Mutations in a nanobody against an ABM domain-containing protein

The nanobody covers a helical stretch, a loop and a short piece of strand on an ABM domain-containing protein from Candidatus Heimdallarchaeota archaeon LC_3. This surface mixes hydrophobic side chains with exposed backbone. All structures and changes in binding described here are predictions, not measurements.

Target sequence: MVHITISYSVEDYDKWNSTFNFHSETRKKAGCLSATVYVNPDDRNSLNILFEWDSKENFNKFLSNPELKEGMAKSGLTSQPTIKFWDLHKE

Starting nanobody: EVQLVESGGGLVQPGGSLRLSCVGSGRISDVLMMGWYRQAPGQEPEFLARILGETSTYYADSVKGRFTISRDLAKSTVYLQMDYLKPEDTAVYYCNAWILVGQTNAWGQGTQVTVSS

This is the structural model for those sequences.
């Protein structure tokens, strides 16, 4: 299991949110275990999404999916995404 | 492994127009976003426009209404149409490709645009 944050800006949060929720099952089938959406309190079009995925390999495979690129274009991204991988710190 | 080559820069009078081209080669299918930036001497690079897919475009406020980004997927080419050019638009213009997997940028070498009488 891997923890991932993806941050970016969008033109319209509601348009993005509808597209994001529409693809929820596609992410789950690809190996997504959870998604938690955070918005900047001063600009709800500025997003930070915390994901858990079953593996880095499956996440990277999902990033190469052409349907994802189409969905991102329809979501109205205005910035380049920033993707970071994290370990849960408890040890 | 994505290479970008810009062309179409040059000297133009105020109020004139130019069309920049950016031809991509290599692993173009990996590119999520294409865009244009510019940099004048002594200044930080400035974002101008970006395109996702065929028609999803976004512009900086400074150029909205004057600049138009478009692409020809069959030719792996991105364009920047620049209308009503001003002396303040004088800069080196760079094409950018952003690749989601690995989060890497590819940049062209730049093309000079000079707006002067």
């Amino acid at each position: 299991m891997v923890h991932i944050t993806i941050s970016y800006s969008v033109e319209d949060y509601d348009k993005w949110n509808s597209t994001f929720n529409f693809h929820s099952e596609t992410r789950k089938k690809a190996g997504c275990l959870s998604a938690t959406v955070y918005v900047n309190p001063d600009d709800r079009n500025s997003l930070n999404i915390l994901f858990e995925w079953d593996s880095k390999e499956n996440f990277n495979k999902f990033l190469s999916n052409p349907e994802l690129k189409e969905g991102m274009a329809k979501s109205g991204l205005t910035s380049q995404p920033t993707i970071k991988f994290w370990d849960l710190h408890k040890e | 492994e994505v290479q970008l080559v810009e062309s179409g820069g040059g000297l133009v009078q105020p109020g004139g127009s130019l069309r920049l081209s950016c031809v991509g080669s290599g692993r173009i299918s990996d590119v999520l976003m294409m865009g244009w930036y510019r940099q004048a001497p002594g200044q930080e690079p400035e974002f101008l426009a970006r395109i996702l897919g065929e028609t999803s475009t976004y512009y900086a406020d400074s150029v909205k209404g004057r600049f138009t980004i478009s692409r020809d997927l069959a030719k792996s080419t991105v364009y920047l149409q620049m209308d009503y050019l001003k002396p303040e638009d004088t800069a080196v213009y760079y094409c950018n490709a952003w690749i989601l997997v690995g989060q890497t940028n590819a940049w062209g070498q730049g093309t000079q645009v000079t707006v002067s009488s």

Numbering is sequential along each chain, not by an antibody scheme. At the start, CDR1 meets target K69 and M72 and the loop at L77 to P81, CDR2 covers target M72, A73 and T78, and CDR3 spans target L63, M72, Q80, P81 and I83. Each candidate is made from and compared with the incumbent, the best design so far.

The first candidate is T55D+Y58H in CDR2, where T55 has no steady target contact and Y58 rests on target T78. It ranks better and becomes the incumbent. H58 still meets T78, D55 stays free, and binder V31 gains a backbone hydrogen bond to target K69. Neither mutation can be credited alone.

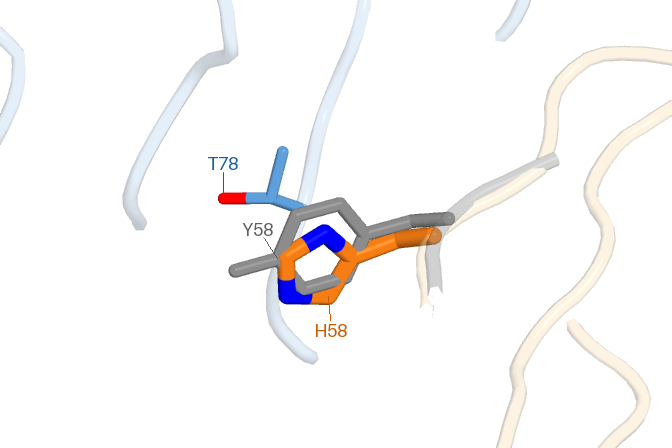
Y58H beside target T78, with the old side chain gray, the new one orange and target residues blue. Each close-up shows one of several predicted models, with close polar atoms joined by dashes; the description keeps to bonds found in a majority of the models.

L32V+L100V shortens two leucines: L32 lies against target K69 and M72, and L100 against target L63 and M72. Computed binding goes down. V32 keeps its partners, but V100 loses M72, and binder W98 loses its hydrogen bond to target Q80. Either loss could contribute.

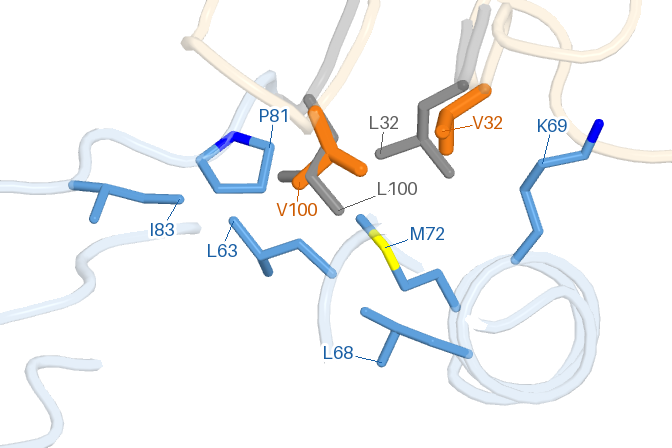
L32V+L100V among target L63, K69 and M72.

V101L enlarges a CDR3 residue touching target L63 and S64. The ranking is about level, so the incumbent stays. Leucine trades S64 for target N60, apparently an even exchange, and the backbone bond from binder V31 disappears at no evident cost.

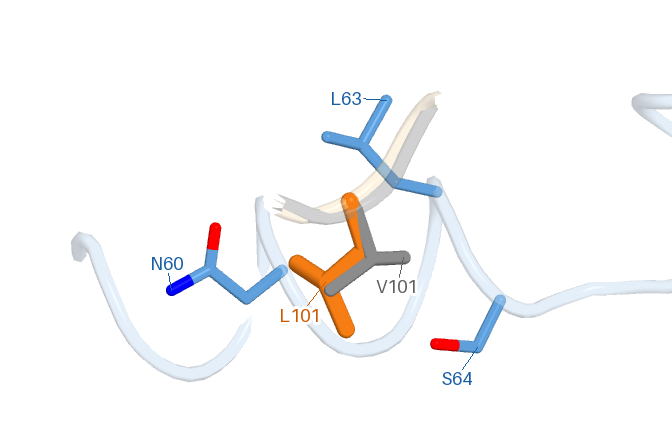
V101L with target N60, L63 and S64.

R50S replaces a CDR2 arginine that hydrogen-bonds to the backbone of target T78 and leans on S79. It is expected to hurt. Serine makes no steady contact, probably because it is too short to reach the loop.

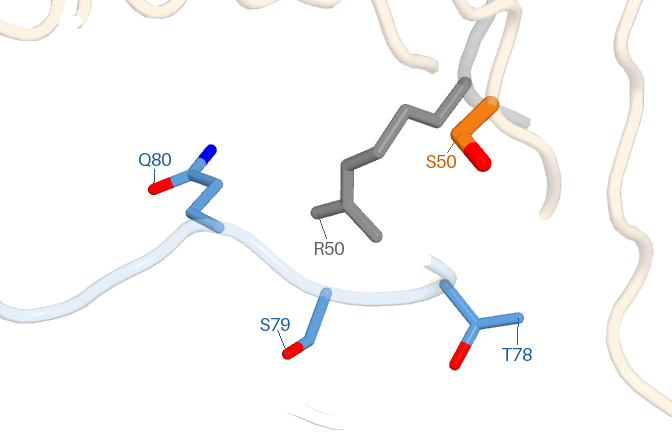
R50S near target T78, S79 and Q80.

N105G removes a CDR3 side chain that only grazes target Q80. The candidate ranks worse. Glycine has no steady partner, so the light contact may matter, or the added flexibility may unsettle CDR3.

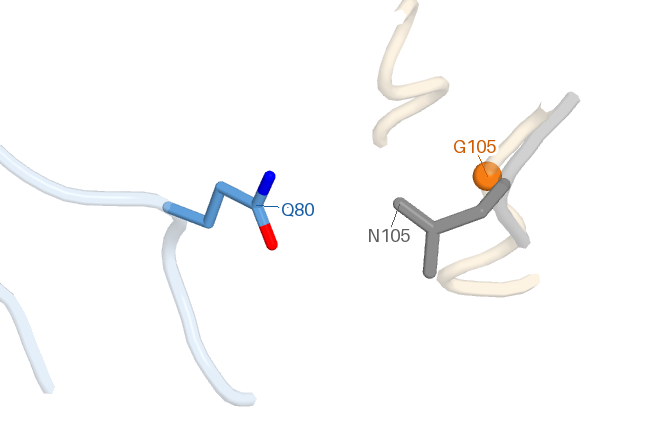
N105G near target Q80.

L100I changes the branching of the leucine on target L63 and M72. Computed binding is essentially unchanged. Isoleucine holds both and adds target I83, suggesting that either shape suits this hydrophobic patch.

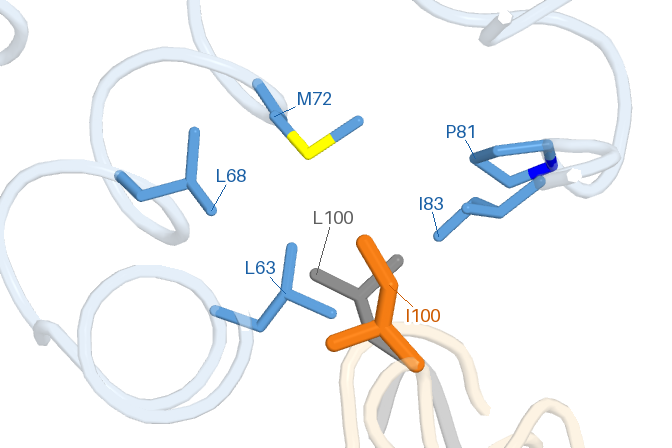
L100I among target L63, M72 and I83.

R50N+L100I pairs that swap with a shorter replacement for the arginine on target T78 and S79. It ranks about the same and is not kept. I100 again adds target I83, while N50 gives up S79 but preserves the bond to the T78 backbone. That bond seems to matter more than a positive charge.

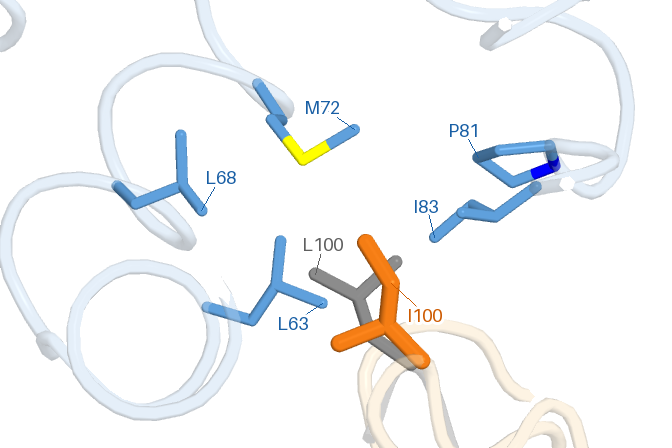
The L100I mutation of this pair, with target L63, M72 and I83.

L32Y+V101L puts an aromatic ring in place of the leucine on target K69 and M72, and enlarges the valine on target L63 and S64. The pair is expected to hurt. Y32 retains its partners, L101 touches only target N60, and binder L100 shifts from target M72 to I83. Since V101L alone is neutral, crowding by tyrosine is a plausible cause.

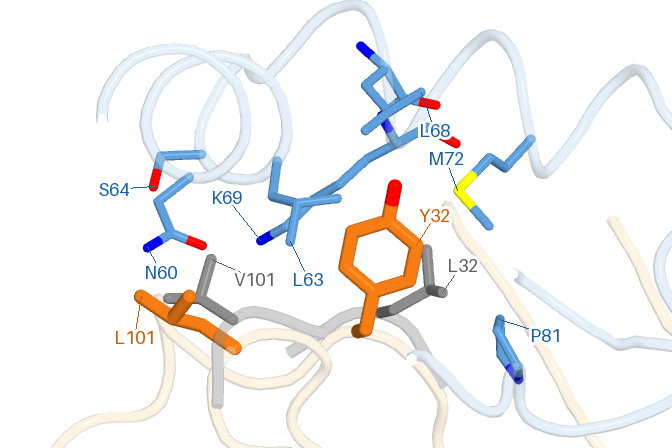
L32Y+V101L with target N60, L63, K69 and M72.

V31Q alters a CDR1 residue whose backbone bonds to target K69. Computed binding drops sharply. Q31 has no steady contact, and binder L100 loses target M72. The same bond is lost harmlessly with V101L, so valine may instead matter by supporting the shape of CDR1.

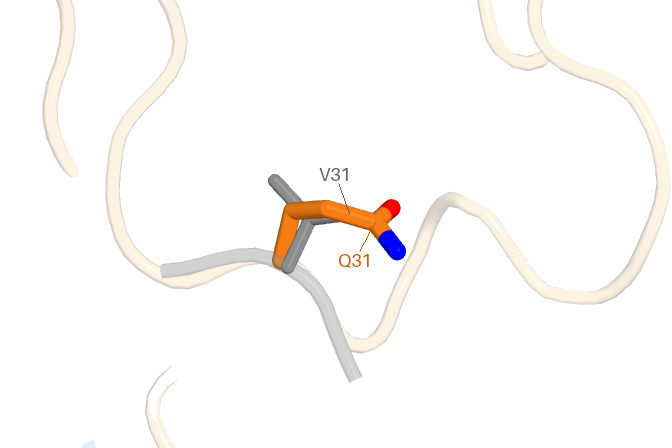
V31Q, with no target residue close enough to draw.

S29D+G53L changes a CDR1 serine with a backbone bond to target K69 and a CDR2 glycine that brushes target A73. It ranks worse. D29 keeps its bond and L53 meets K69 and A73, but binder V31 loses its bond. Binder E54 now touches target A73 and K74 and approaches target E70, where charge repulsion may outweigh the added packing.

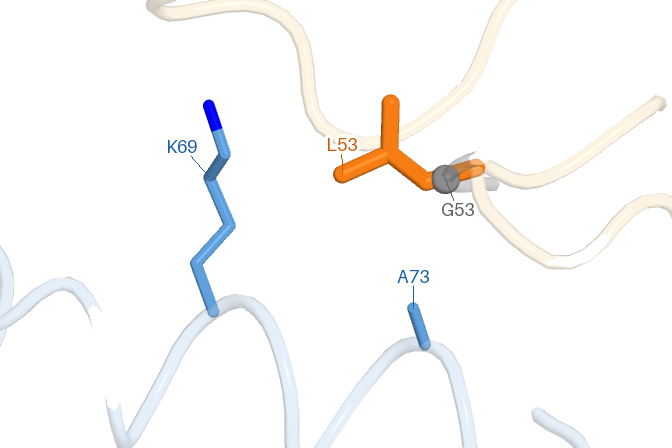
G53L beside target K69 and A73.

D30V removes a CDR1 charge in marginal contact with target K69. No real change in binding is predicted. Valine is just as peripheral, which suggests this side chain contributes little.

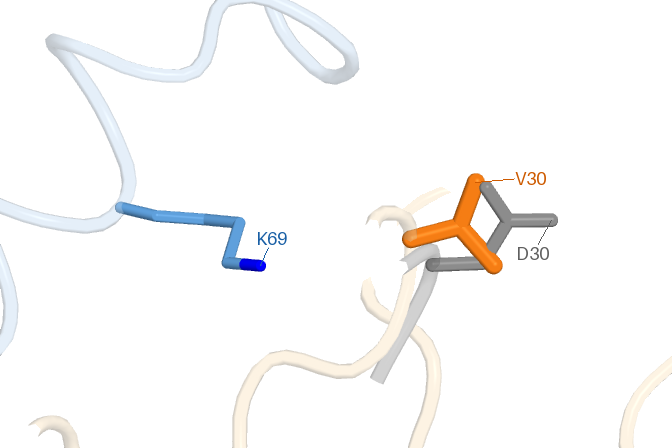
D30V near target K69.

L32A+L52D trims the leucine on target K69 and M72 and puts an acid in place of the CDR2 leucine on target A73 and L77. It ranks far worse. The nanobody cannot be placed reliably, so new contacts are unknown, though lost hydrophobic packing is a likely cause.

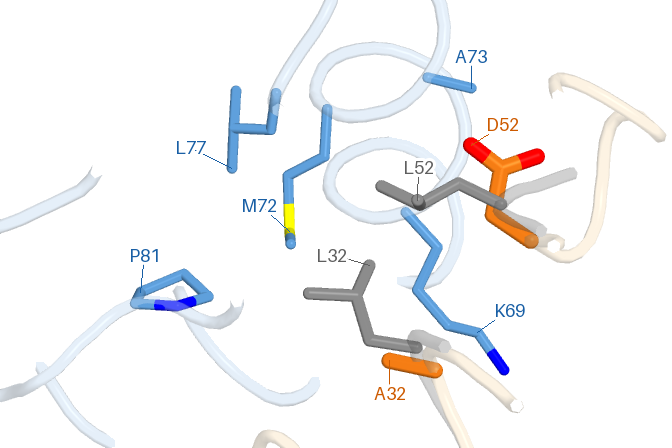
L32A+L52D with target K69, M72, A73 and L77.

L32V+R50H shortens the same leucine on target K69 and M72 and replaces the arginine on target T78 and S79. Computed binding goes up, making this the incumbent. V32 keeps its partners, while H50 bonds to the backbone of target L77 and lies against T78. The compact ring may fit this loop better, although binder M33 loses target S79 and binder W98 its bond to target Q80.

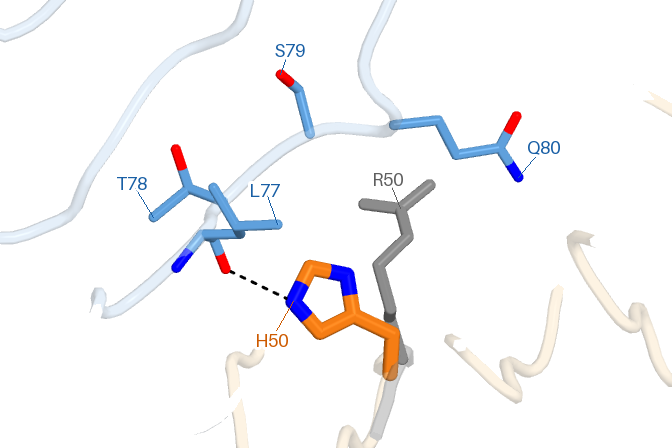
R50H along the target loop from L77 to Q80.

H50R restores arginine in place of the histidine on target L77 and T78, leaving V32 as it is. The reversal ranks worse. Arginine returns to the T78 backbone and target S79, and binder L52 loses L77. This isolates a preference for histidine, plausibly for the way it engages the loop.

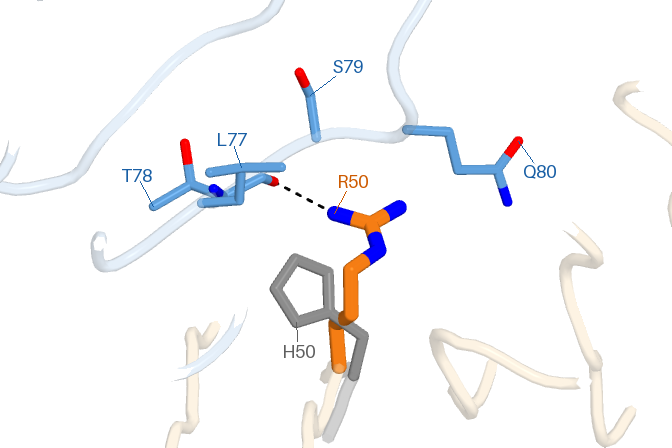
H50R with target L77, T78 and S79.

V31P+L52A changes the valine whose backbone bonds to target K69 and the leucine covering target M72, A73 and L77. It is expected to hurt badly, and no dependable bound structure emerges. Proline may distort CDR1 and alanine may leave a hydrophobic gap, but the effects cannot be separated.

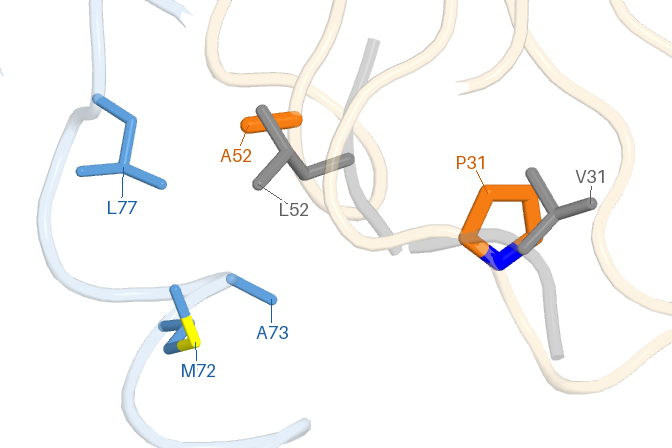
V31P+L52A with target M72, A73 and L77.

W98F shrinks the CDR3 aromatic that sits against target M72, Q80 and P81. It ranks better and is carried forward. Phenylalanine keeps Q80 and P81, and binder L100 gains target P81 and I83. The smaller ring may let that leucine settle closer.

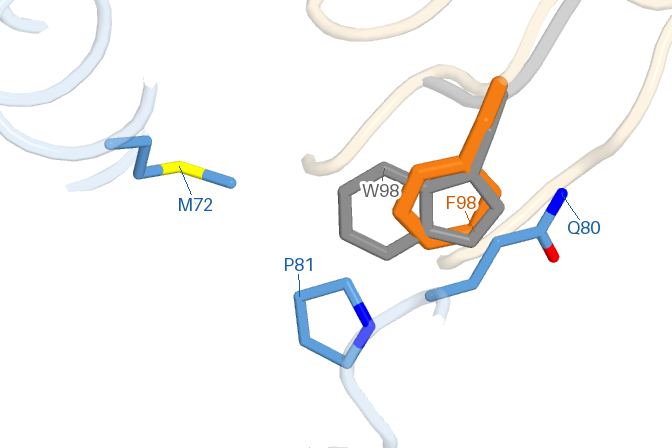
W98F beside target M72, Q80 and P81.

H58W+F98M enlarges the histidine on target T78 and exchanges the ring on target Q80 and P81 for a flexible chain. Computed binding falls steeply, with the complex too uncertain to assign contacts. Excess bulk at 58 or the missing ring at 98 could be responsible.

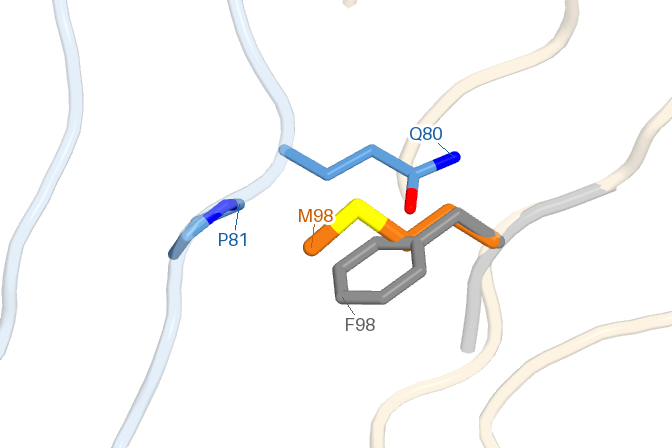
F98M laid onto the incumbent's pose, with target Q80 and P81.

H50Q+F98M combines the same methionine with glutamine in place of the histidine on target L77 and T78. It ranks far worse and has no reliable placement. Removing both rings may loosen the hold on the target loop.

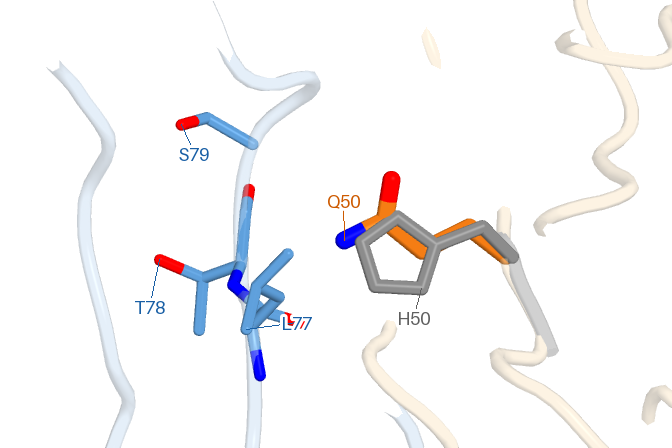
H50Q laid onto the incumbent's pose, with target L77, T78 and S79.

G53S+F98M instead joins the methionine to a serine at the glycine that skims target A73. This too is expected to hurt greatly, and its contacts are unresolved. F98M is common to all three steep losses and is the likeliest cause, though it is never tested alone.

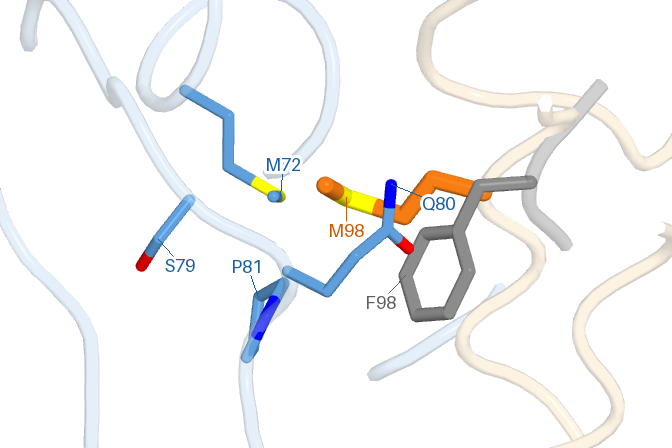
F98M with target M72, S79, Q80 and P81.

The best design overall is the incumbent produced by W98F. It carries L32V+R50H+T55D+Y58H+W98F, ranks far better than the start, and has a confidently predicted interface.

Final nanobody: EVQLVESGGGLVQPGGSLRLSCVGSGRISDVVMMGWYRQAPGQEPEFLAHILGEDSTHYADSVKGRFTISRDLAKSTVYLQMDYLKPEDTAVYYCNAFILVGQTNAWGQGTQVTVSS

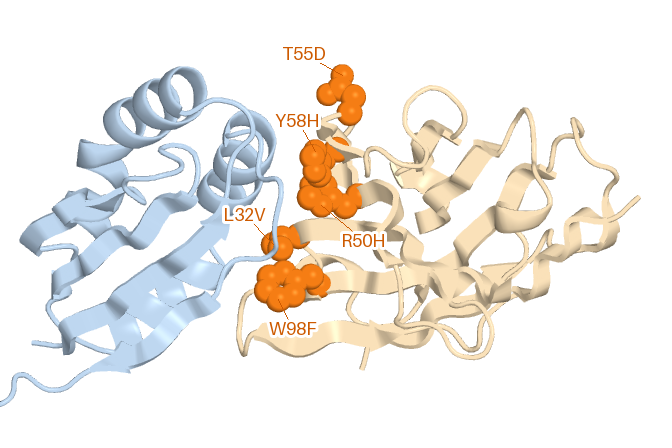
The final complex, with the target pale blue, the binder pale orange and side chains that differ from the start as orange spheres.

The predictions favor a binder that combines hydrophobic packing with hydrogen bonds to the target's backbone. Binder position 50 needs a polar side chain that reaches the backbone at target L77 or T78, and histidine is the best of those tried. Position 98 favors an aromatic ring against target Q80 and P81, with phenylalanine ahead of tryptophan. Leucine or isoleucine at 100 covers target L63 and M72, leucine at 52 covers target M72, A73 and L77, and valine or leucine at 32 fits against target K69 and M72. Around these, binder H58 rests on target T78, binder S56 and Q103 bond to the backbone of target A73 and I83 respectively, and binder N96 and N105 bond to target Q80.

The predictions disfavor glutamine in place of binder V31, serine at 50 and glycine at 105. On the less direct evidence of paired mutations, they also argue against methionine at 98, a small or acidic residue at 52, and added bulk at 32 or 53.